User: A lysine in a basic loop of RsmD, a 16S rRNA methyltransferase from Eubacteriales, sits beside a helix, and a minibinder lies across both.

Target: MSGLRIIAGTSRGRRLKSPKGMSTRPTSDRVREALFNILSAQVPESSFLDLFSGTGAVAIEALSRGAARAVLVEKDRSSAAVIISNIKLCGLSECAEVLNLDAAKAIKLLGERKENFDLIFIDPPYKKGFEVPSLEKIQGNGLLNVGGIVVVESNKCDLPPERVGQLMVYRRERYGDTALTFYRHDI

Starting binder: EDDPPTVELYDVDGDRLRFIVYFGDNYEVVEISVEEFDPDEVLIVEVRDKETGEDYVLAIFYDEETDEFLVVLMDEDGNYWVFYVRPREER

Folding the sequences together gives this model.
Amino acid sequence: MSGLRIIAGTSRGRRLKSPKGMSTRPTSDRVREALFNILSAQVPESSFLDLFSGTGAVAIEALSRGAARAVLVEKDRSSAAVIISNIKLCGLSECAEVLNLDAAKAIKLLGERKENFDLIFIDPPYKKGFEVPSLEKIQGNGLLNVGGIVVVESNKCDLPPERVGQLMVYRRERYGDTALTFYRHDI
Amino acid sequence: EDDPPTVELYDVDGDRLRFIVYFGDNYEVVEISVEEFDPDEVLIVEVRDKETGEDYVLAIFYDEETDEFLVVLMDEDGNYWVFYVRPREER
């Protein structure tokens, strides 16, 4: 995986590294640009959670664009080491925490710490059924701030449901075979 | 309360890069050929502390802005250490 670049902000233009042979599917530059164009008003000073971080590109982009902090979750040790490297290359170590845990354990840990996030990004491996359980666990552990947004990246043919508990879809976008689904609390 | 691991890097005859990972009094060696090293990628290697049996992931890449190698070492529990190293000539 080469050619991933931070699109905007303090780290604009930096190339992110990925290891050879990684099976992680990174969010494309086009999808990442679209995501942060949509979220532009919410990112500055936000707390950001990336539950399936891969190379860290999404959370690093958020930090580059002014997010106050990010937590990046990645269960694969090799991928987590790459994320740490990319954070360091971008000079973002002071505002980023990497958790080498599976998503369910990370959500529980963050809930035990009483941590809350303004923005949560979920891009799990396709066709593994992680989307709905992650949304349920986020709610059950109180991770989403009032007014916060959860974004799910999925295949266009396998969209997550319109409602999961108190979270309702308010926006969906499609870019080729990729879909972004945006949830917020049902008010 | 064990001593933290450390990493040293040597240039072996301009031909190989030798990374030595110290786990207190023991160590493990990772050598890569300069010809086979891709400065645009991260090299991932598994390293075992033979005294404790613990496996680590070692991620190595070159930072063009500082002209140094950045090395990330991560244990089985997700603790990690980051080192910036420059090659020394071996004697």
């Amino acid at each position: 995986m080469s050619g991933l670049r931070i699109i905007a902000g303090t780290s604009r233009g930096r190339r992110l590294k990925s290891p050879k042979g990684m099976s992680t599917r990174p969010t494309s530059d086009r999808v990442r640009e679209a995501l942060f164009n949509i979220l532009s008003a919410q990112v500055p000073e936000s707390s950001f959670l990336d539950l399936f971080s891969g190379t860290g590109a999404v959370a690093i982009e958020a930090l580059s664009r002014g997010a106050a902090r990010a937590v990046l979750v990645e269960k694969d040790r090799s991928s987590a080491a790459v994320i740490i490297s990319n954070i360091k290359l971008c000079g973002l170590s002071e505002c980023a925490e990497v958790l080498n845990l599976d998503a369910a354990k990370a959500i529980k840990l963050l809930g035990e710490r009483k941590e809350n996030f303004d923005l949560i990004f979920i891009d799990p491996p396709y066709k593994k059924g992680f989307e709905v359980p992650s949304l349920e666990k986020i709610q059950g552990n109180g991770l989403l701030n009032v007014g916060g947004i959860v974004v799910v990246e999925s295949n266009k043919c396998d969209l997550p449901p319109e409602r999961v508990g108190q979270l309702m879809v308010y926006r969906r976008e499609r870019y080729g075979d990729t879909a972004l689904t945006f949830y917020r609390h049902d008010i | 309360e064990d001593d933290p691991p450390t990493v040293e890097l040597y240039d072996v005859d301009g031909d190989r890069l030798r990374f030595i990972v110290y786990f207190g009094d023991n160590y493990e060696v990772v050598e890569i050929s300069v010809e086979e090293f891709d400065p645009d990628e991260v090299l991932i290697v598994e390293v075992r502390d033979k005294e404790t049996g613990e496996d680590y992931v070692l991620a190595i890449f070159y930072d063009e802005e500082t002209d140094e190698f950045l090395v990330v070492l991560m244990d089985e529990d997700g603790n990690y250490w980051v080192f910036y190293v420059r090659p020394r000539e071996e004697r």

How should I read the outcomes?

Expert: Every structure and binding effect here is a model prediction, not an experimental finding. Each step makes swaps in the binder and is compared with the running best.

User: The first step is F61I with G78S. F61 rests on target K17, S85 and L89, while G78 grazes target N100. What happens?

Expert: The pair ranks better and becomes the running best. I61 keeps only target S85, but binder S78 hydrogen-bonds to target N100, including its backbone, and binder D40 gains a salt bridge to target R15. The new hydroxyl may help, though neither swap is isolated.

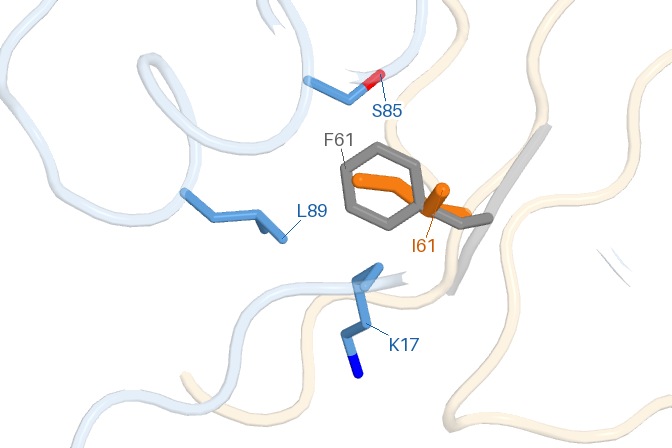
F61I beside target K17, S85 and L89, with the old side chain gray, the new one orange and target residues blue. Each close-up shows one of several predicted models, with close polar atoms joined by dashes; a bond that most other predictions lack is treated as absent in the text.

User: What about P39D, E65K, V72A and Y84H? P39 makes a backbone hydrogen bond to target K17, and E65 a salt bridge to target R14. V72 lies against target A81, I84 and S85, and Y84 against target K88.

Expert: Predicted affinity is lower. D39 and H84 keep their partners, but K65 puts a positive charge near R14, and A72 hardly reaches the helix. Lost nonpolar packing may contribute.

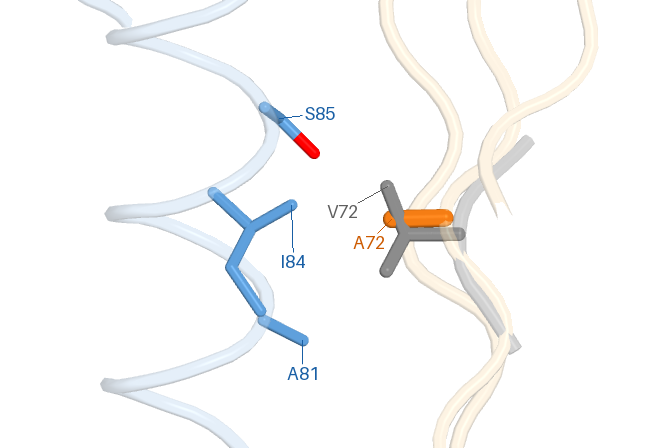
V72A with target A81, I84 and S85.

User: And D40S, E65K, M74I and Y84Q? D40 and E65 pair with target R15 and R14, M74 touches target R77 and A80, and Y84 meets target K88.

Expert: The ranking hardly moves, so the running best stays. Both salt bridges go and Q84 only brushes K88, while I74 extends its packing to target A81 and I84, perhaps compensating. E65K therefore need not sink a design.

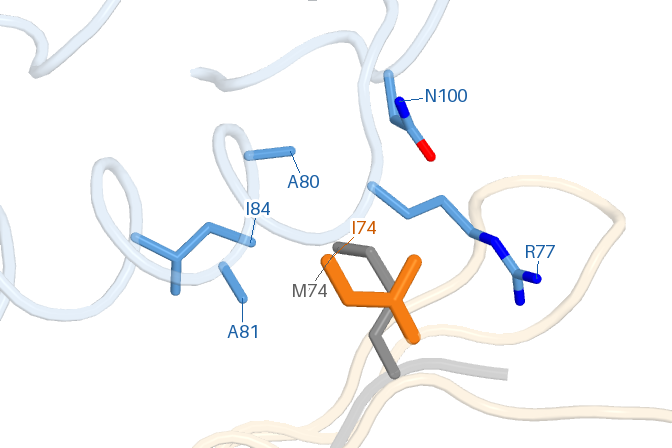
M74I among target R77, A80, A81, I84 and N100.

User: Strand residue A59 only skims target A81 and S85. How does A59K fare?

Expert: It is predicted to bind far worse, and no reliable pose emerges. A long, charged side chain probably cannot fit between the binder's sheet and the target's helix.

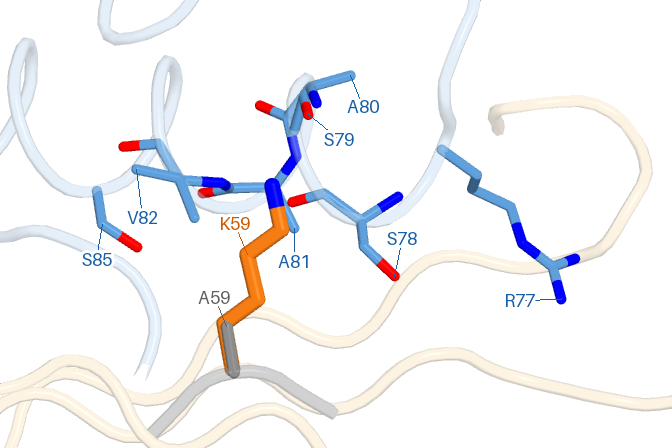
A59K, laid onto the earlier design's pose, near target A81, V82 and S85.

User: And A59V, replacing the same lightly touching alanine?

Expert: It ranks about the same and is not kept. V59 packs against target A81 and V82, but binder V42 loses target V82 and its backbone bond to target S18. A small nonpolar group seems to fit, with no net gain.

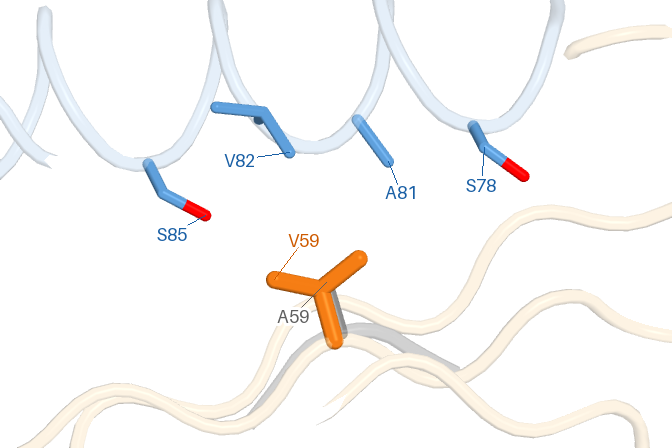
A59V with target S78, A81, V82 and S85.

User: Next come E41R and V57D. E41 lies against target K20, and V57 against target R77.

Expert: The calculation strongly disfavors them. Yet R41 hydrogen-bonds to the backbone of target P19, and D57 forms a salt bridge with R77, although binder V72 loses target A81. Placing arginine near K20 or partly burying an aspartate might cost more than the new bonds return.

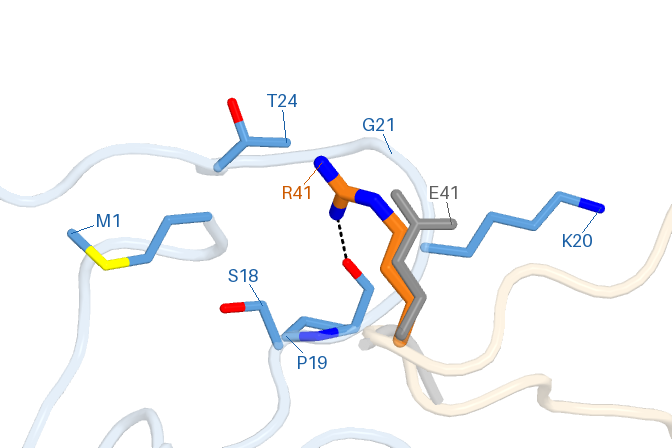
E41R near target S18, P19 and K20.

User: What of E64R and M74L? E64 has a salt bridge to target K17, and M74 rests on target R77 and A80.

Expert: Predicted affinity is essentially unchanged, and neither is kept. R64 finds no stable partner, while L74 contacts target R77 and N100. Binder D40 loses its bridge to target R15, and binder S78 a hydrogen bond to N100. These polar links appear individually negotiable.

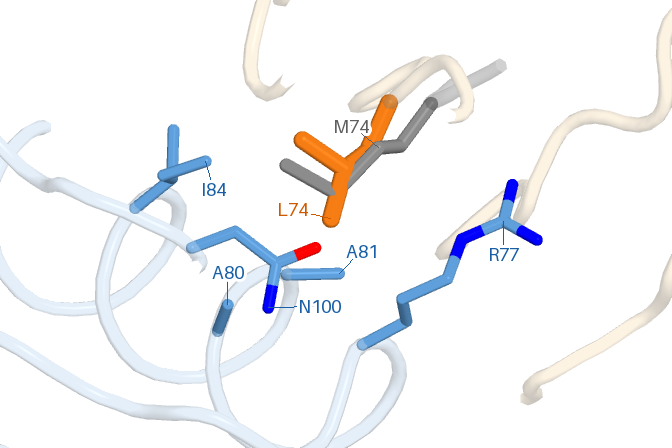
M74L with target R77, A80 and N100.

User: Now take D40Y, I44M, E76Y and V82A. D40 pairs with target R15, I44 touches target S78, E76 grazes target R77, and binder V82 meets target K88.

Expert: This design ranks far worse. Y40 lies on target K17, M44 stays on S78, Y76 packs against R77, and A82 scarcely reaches K88. The binder shifts, and its P39 loses the backbone bond to K17. Disturbing the grip on that loop may be the cost, but no swap can be singled out.

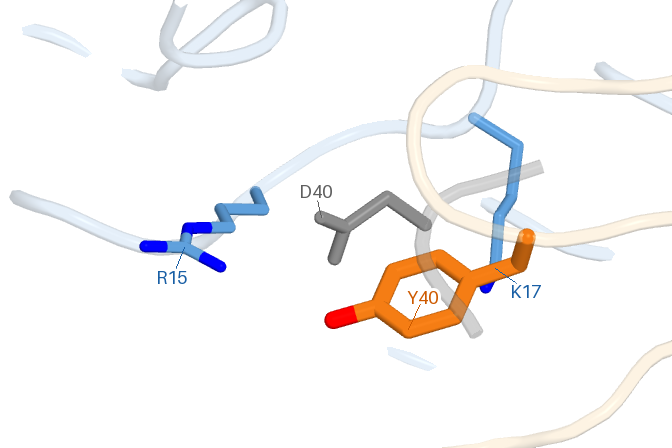
D40Y beside target R15 and K17.

User: How about V42R, L70H, Y80W and Y84D? V42 touches target K17, S18 and V82, with a backbone bond to S18. L70 covers target S85, K88 and L89, Y80 meets target I84, and Y84 target K88.

Expert: Predicted binding is far worse, with no trustworthy pose. Arginine beside the basic loop and histidine in place of a packed leucine are both plausible causes.

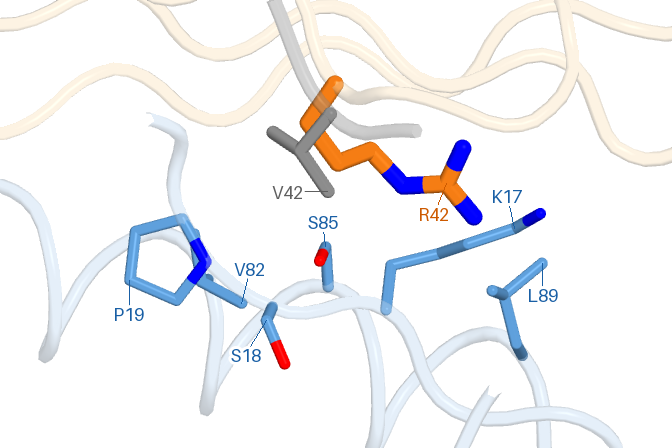
V42R with target K17, S18, P19 and V82.

User: And A59I with L70T? A59 skims target A81 and S85, and L70 lies over target S85, K88 and L89.

Expert: The pair is heavily disfavored by the calculation, and its placement is uncertain. Isoleucine may exceed the room that valine finds, or threonine may be too short and polar to replace leucine.

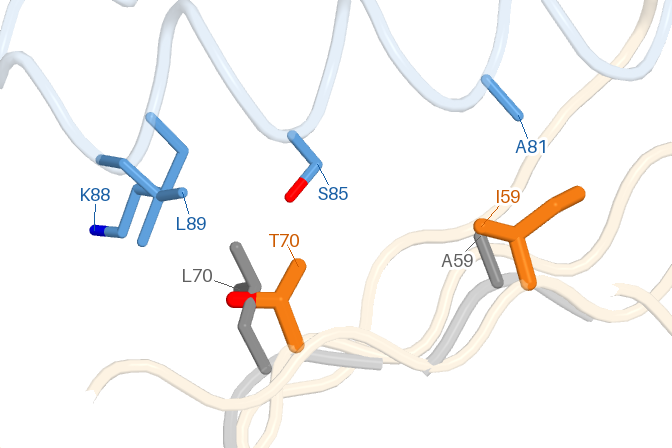
A59I and L70T facing target A81, S85, K88 and L89.

User: What do I44H and D75Y do? I44 touches target S78, and D75 has a backbone hydrogen bond with target R77.

Expert: They rank worse. H44 hydrogen-bonds to target S78 and reaches target P19, but Y75 only brushes R77. Binder S78 also loses a bond to target N100, and binder Y84 leaves target K88. Those losses may outweigh the gain.

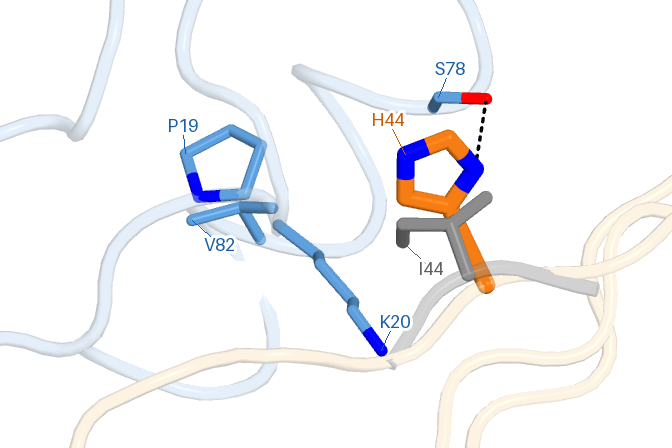
I44H near target P19 and S78.

User: Consider V42A alone. The valine contacts target K17, S18 and V82, and bonds backbone to backbone with S18.

Expert: Predicted affinity is higher, making this the running best. A42 keeps target V82 and bonds to the backbones of both target S18 and K20, while binder D40 gains a backbone bond to S18. The smaller side chain probably lets the binder's strand draw closer and pair with the target's loop.

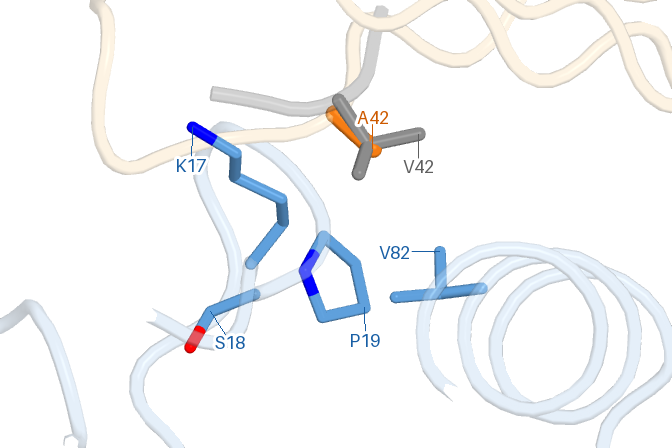
V42A with target K17, S18, P19 and V82.

User: E65 packs against target R14 and forms a salt bridge with it. What about E65D?

Expert: The calculation is indifferent, so E65 stays. The shorter aspartate keeps the bridge without the packing, suggesting that this packing adds little.

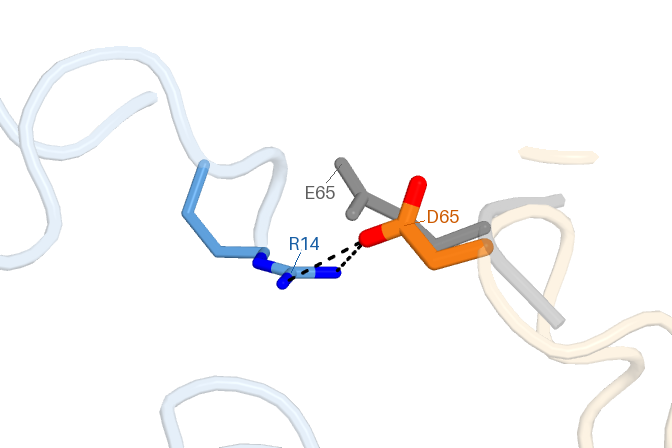
E65D beside target R14.

User: Then D3E, E41Y, E54R and F69Y? E41 touches target K20, and the others have no lasting target contact.

Expert: The set is favored by the calculation and becomes the running best. Y41 packs against target S18 and K20, and binder P39 gains target R15, while the other new residues still lack steady partners. A ring lying along the lysine's aliphatic stem could explain the gain, but E41Y is not tested alone.

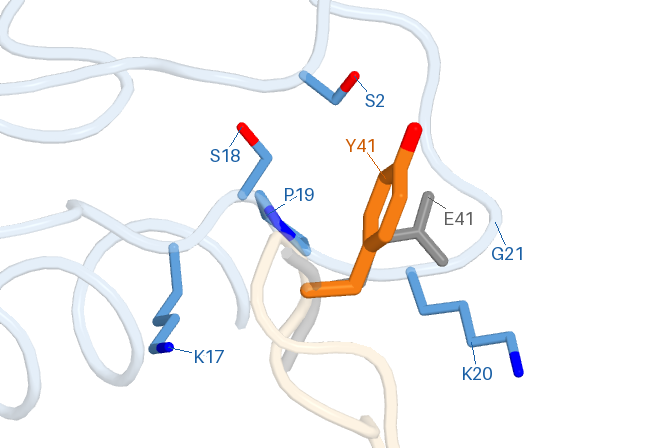
E41Y near target S18, P19 and K20.

User: And L43K, A59Q, E65Y and L70A? L43 touches target K20, A59 target A81, and E65 target R14, while L70 spans target S85, K88 and L89.

Expert: The design is predicted to bind far worse and has no dependable pose. Crowding at 59, lost packing at 70 and a lysine beside K20 could each contribute.

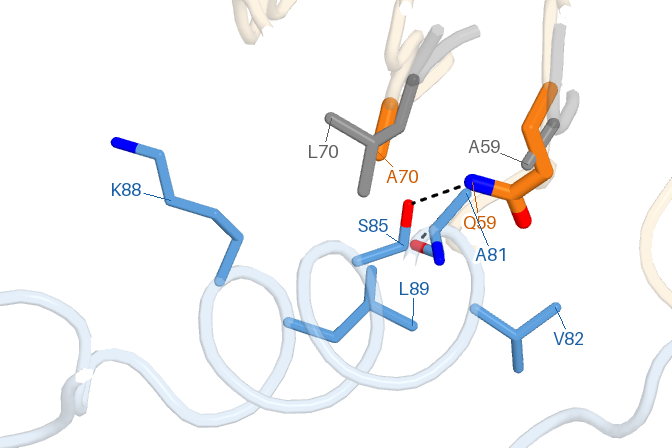
A59Q and L70A facing target A81, V82, S85, K88 and L89.

User: Which design is best overall, and what does this target want?

Expert: The best carries D3E, E41Y, V42A, E54R, F61I, F69Y and G78S. It ranks far better than the start, with a confidently predicted interface.

Final binder: EDEPPTVELYDVDGDRLRFIVYFGDNYEVVEISVEEFDPDYALIVEVRDKETGRDYVLAIIYDEETDEYLVVLMDEDSNYWVFYVRPREER

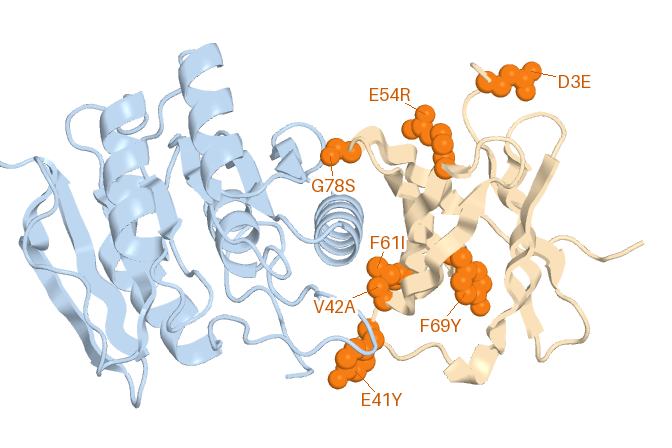
The whole final complex, with the target pale blue, the binder pale orange and side chains that differ from the start as orange spheres.

The predictions favor close backbone pairing with target S18 and K20, using a small alanine at binder position 42, the one improvement isolated by a single swap. Tyrosine at binder 41 and serine at 78, facing target K20 and N100, belong to favored combinations. Acids at binder 40 and 65 complement target R15 and R14, though those bridges seem dispensable.

Against the target's helix, the predictions favor nonpolar packing from binder V57, I61, L70, V72 and M74, with alanine or valine at 59 and some latitude at 74. They disfavor lysine at 59 and, less certainly because other swaps come along, isoleucine or glutamine there, replacing L70, shrinking V72, aspartate at 57, and positive charges at binder 41 to 43 beside the basic loop.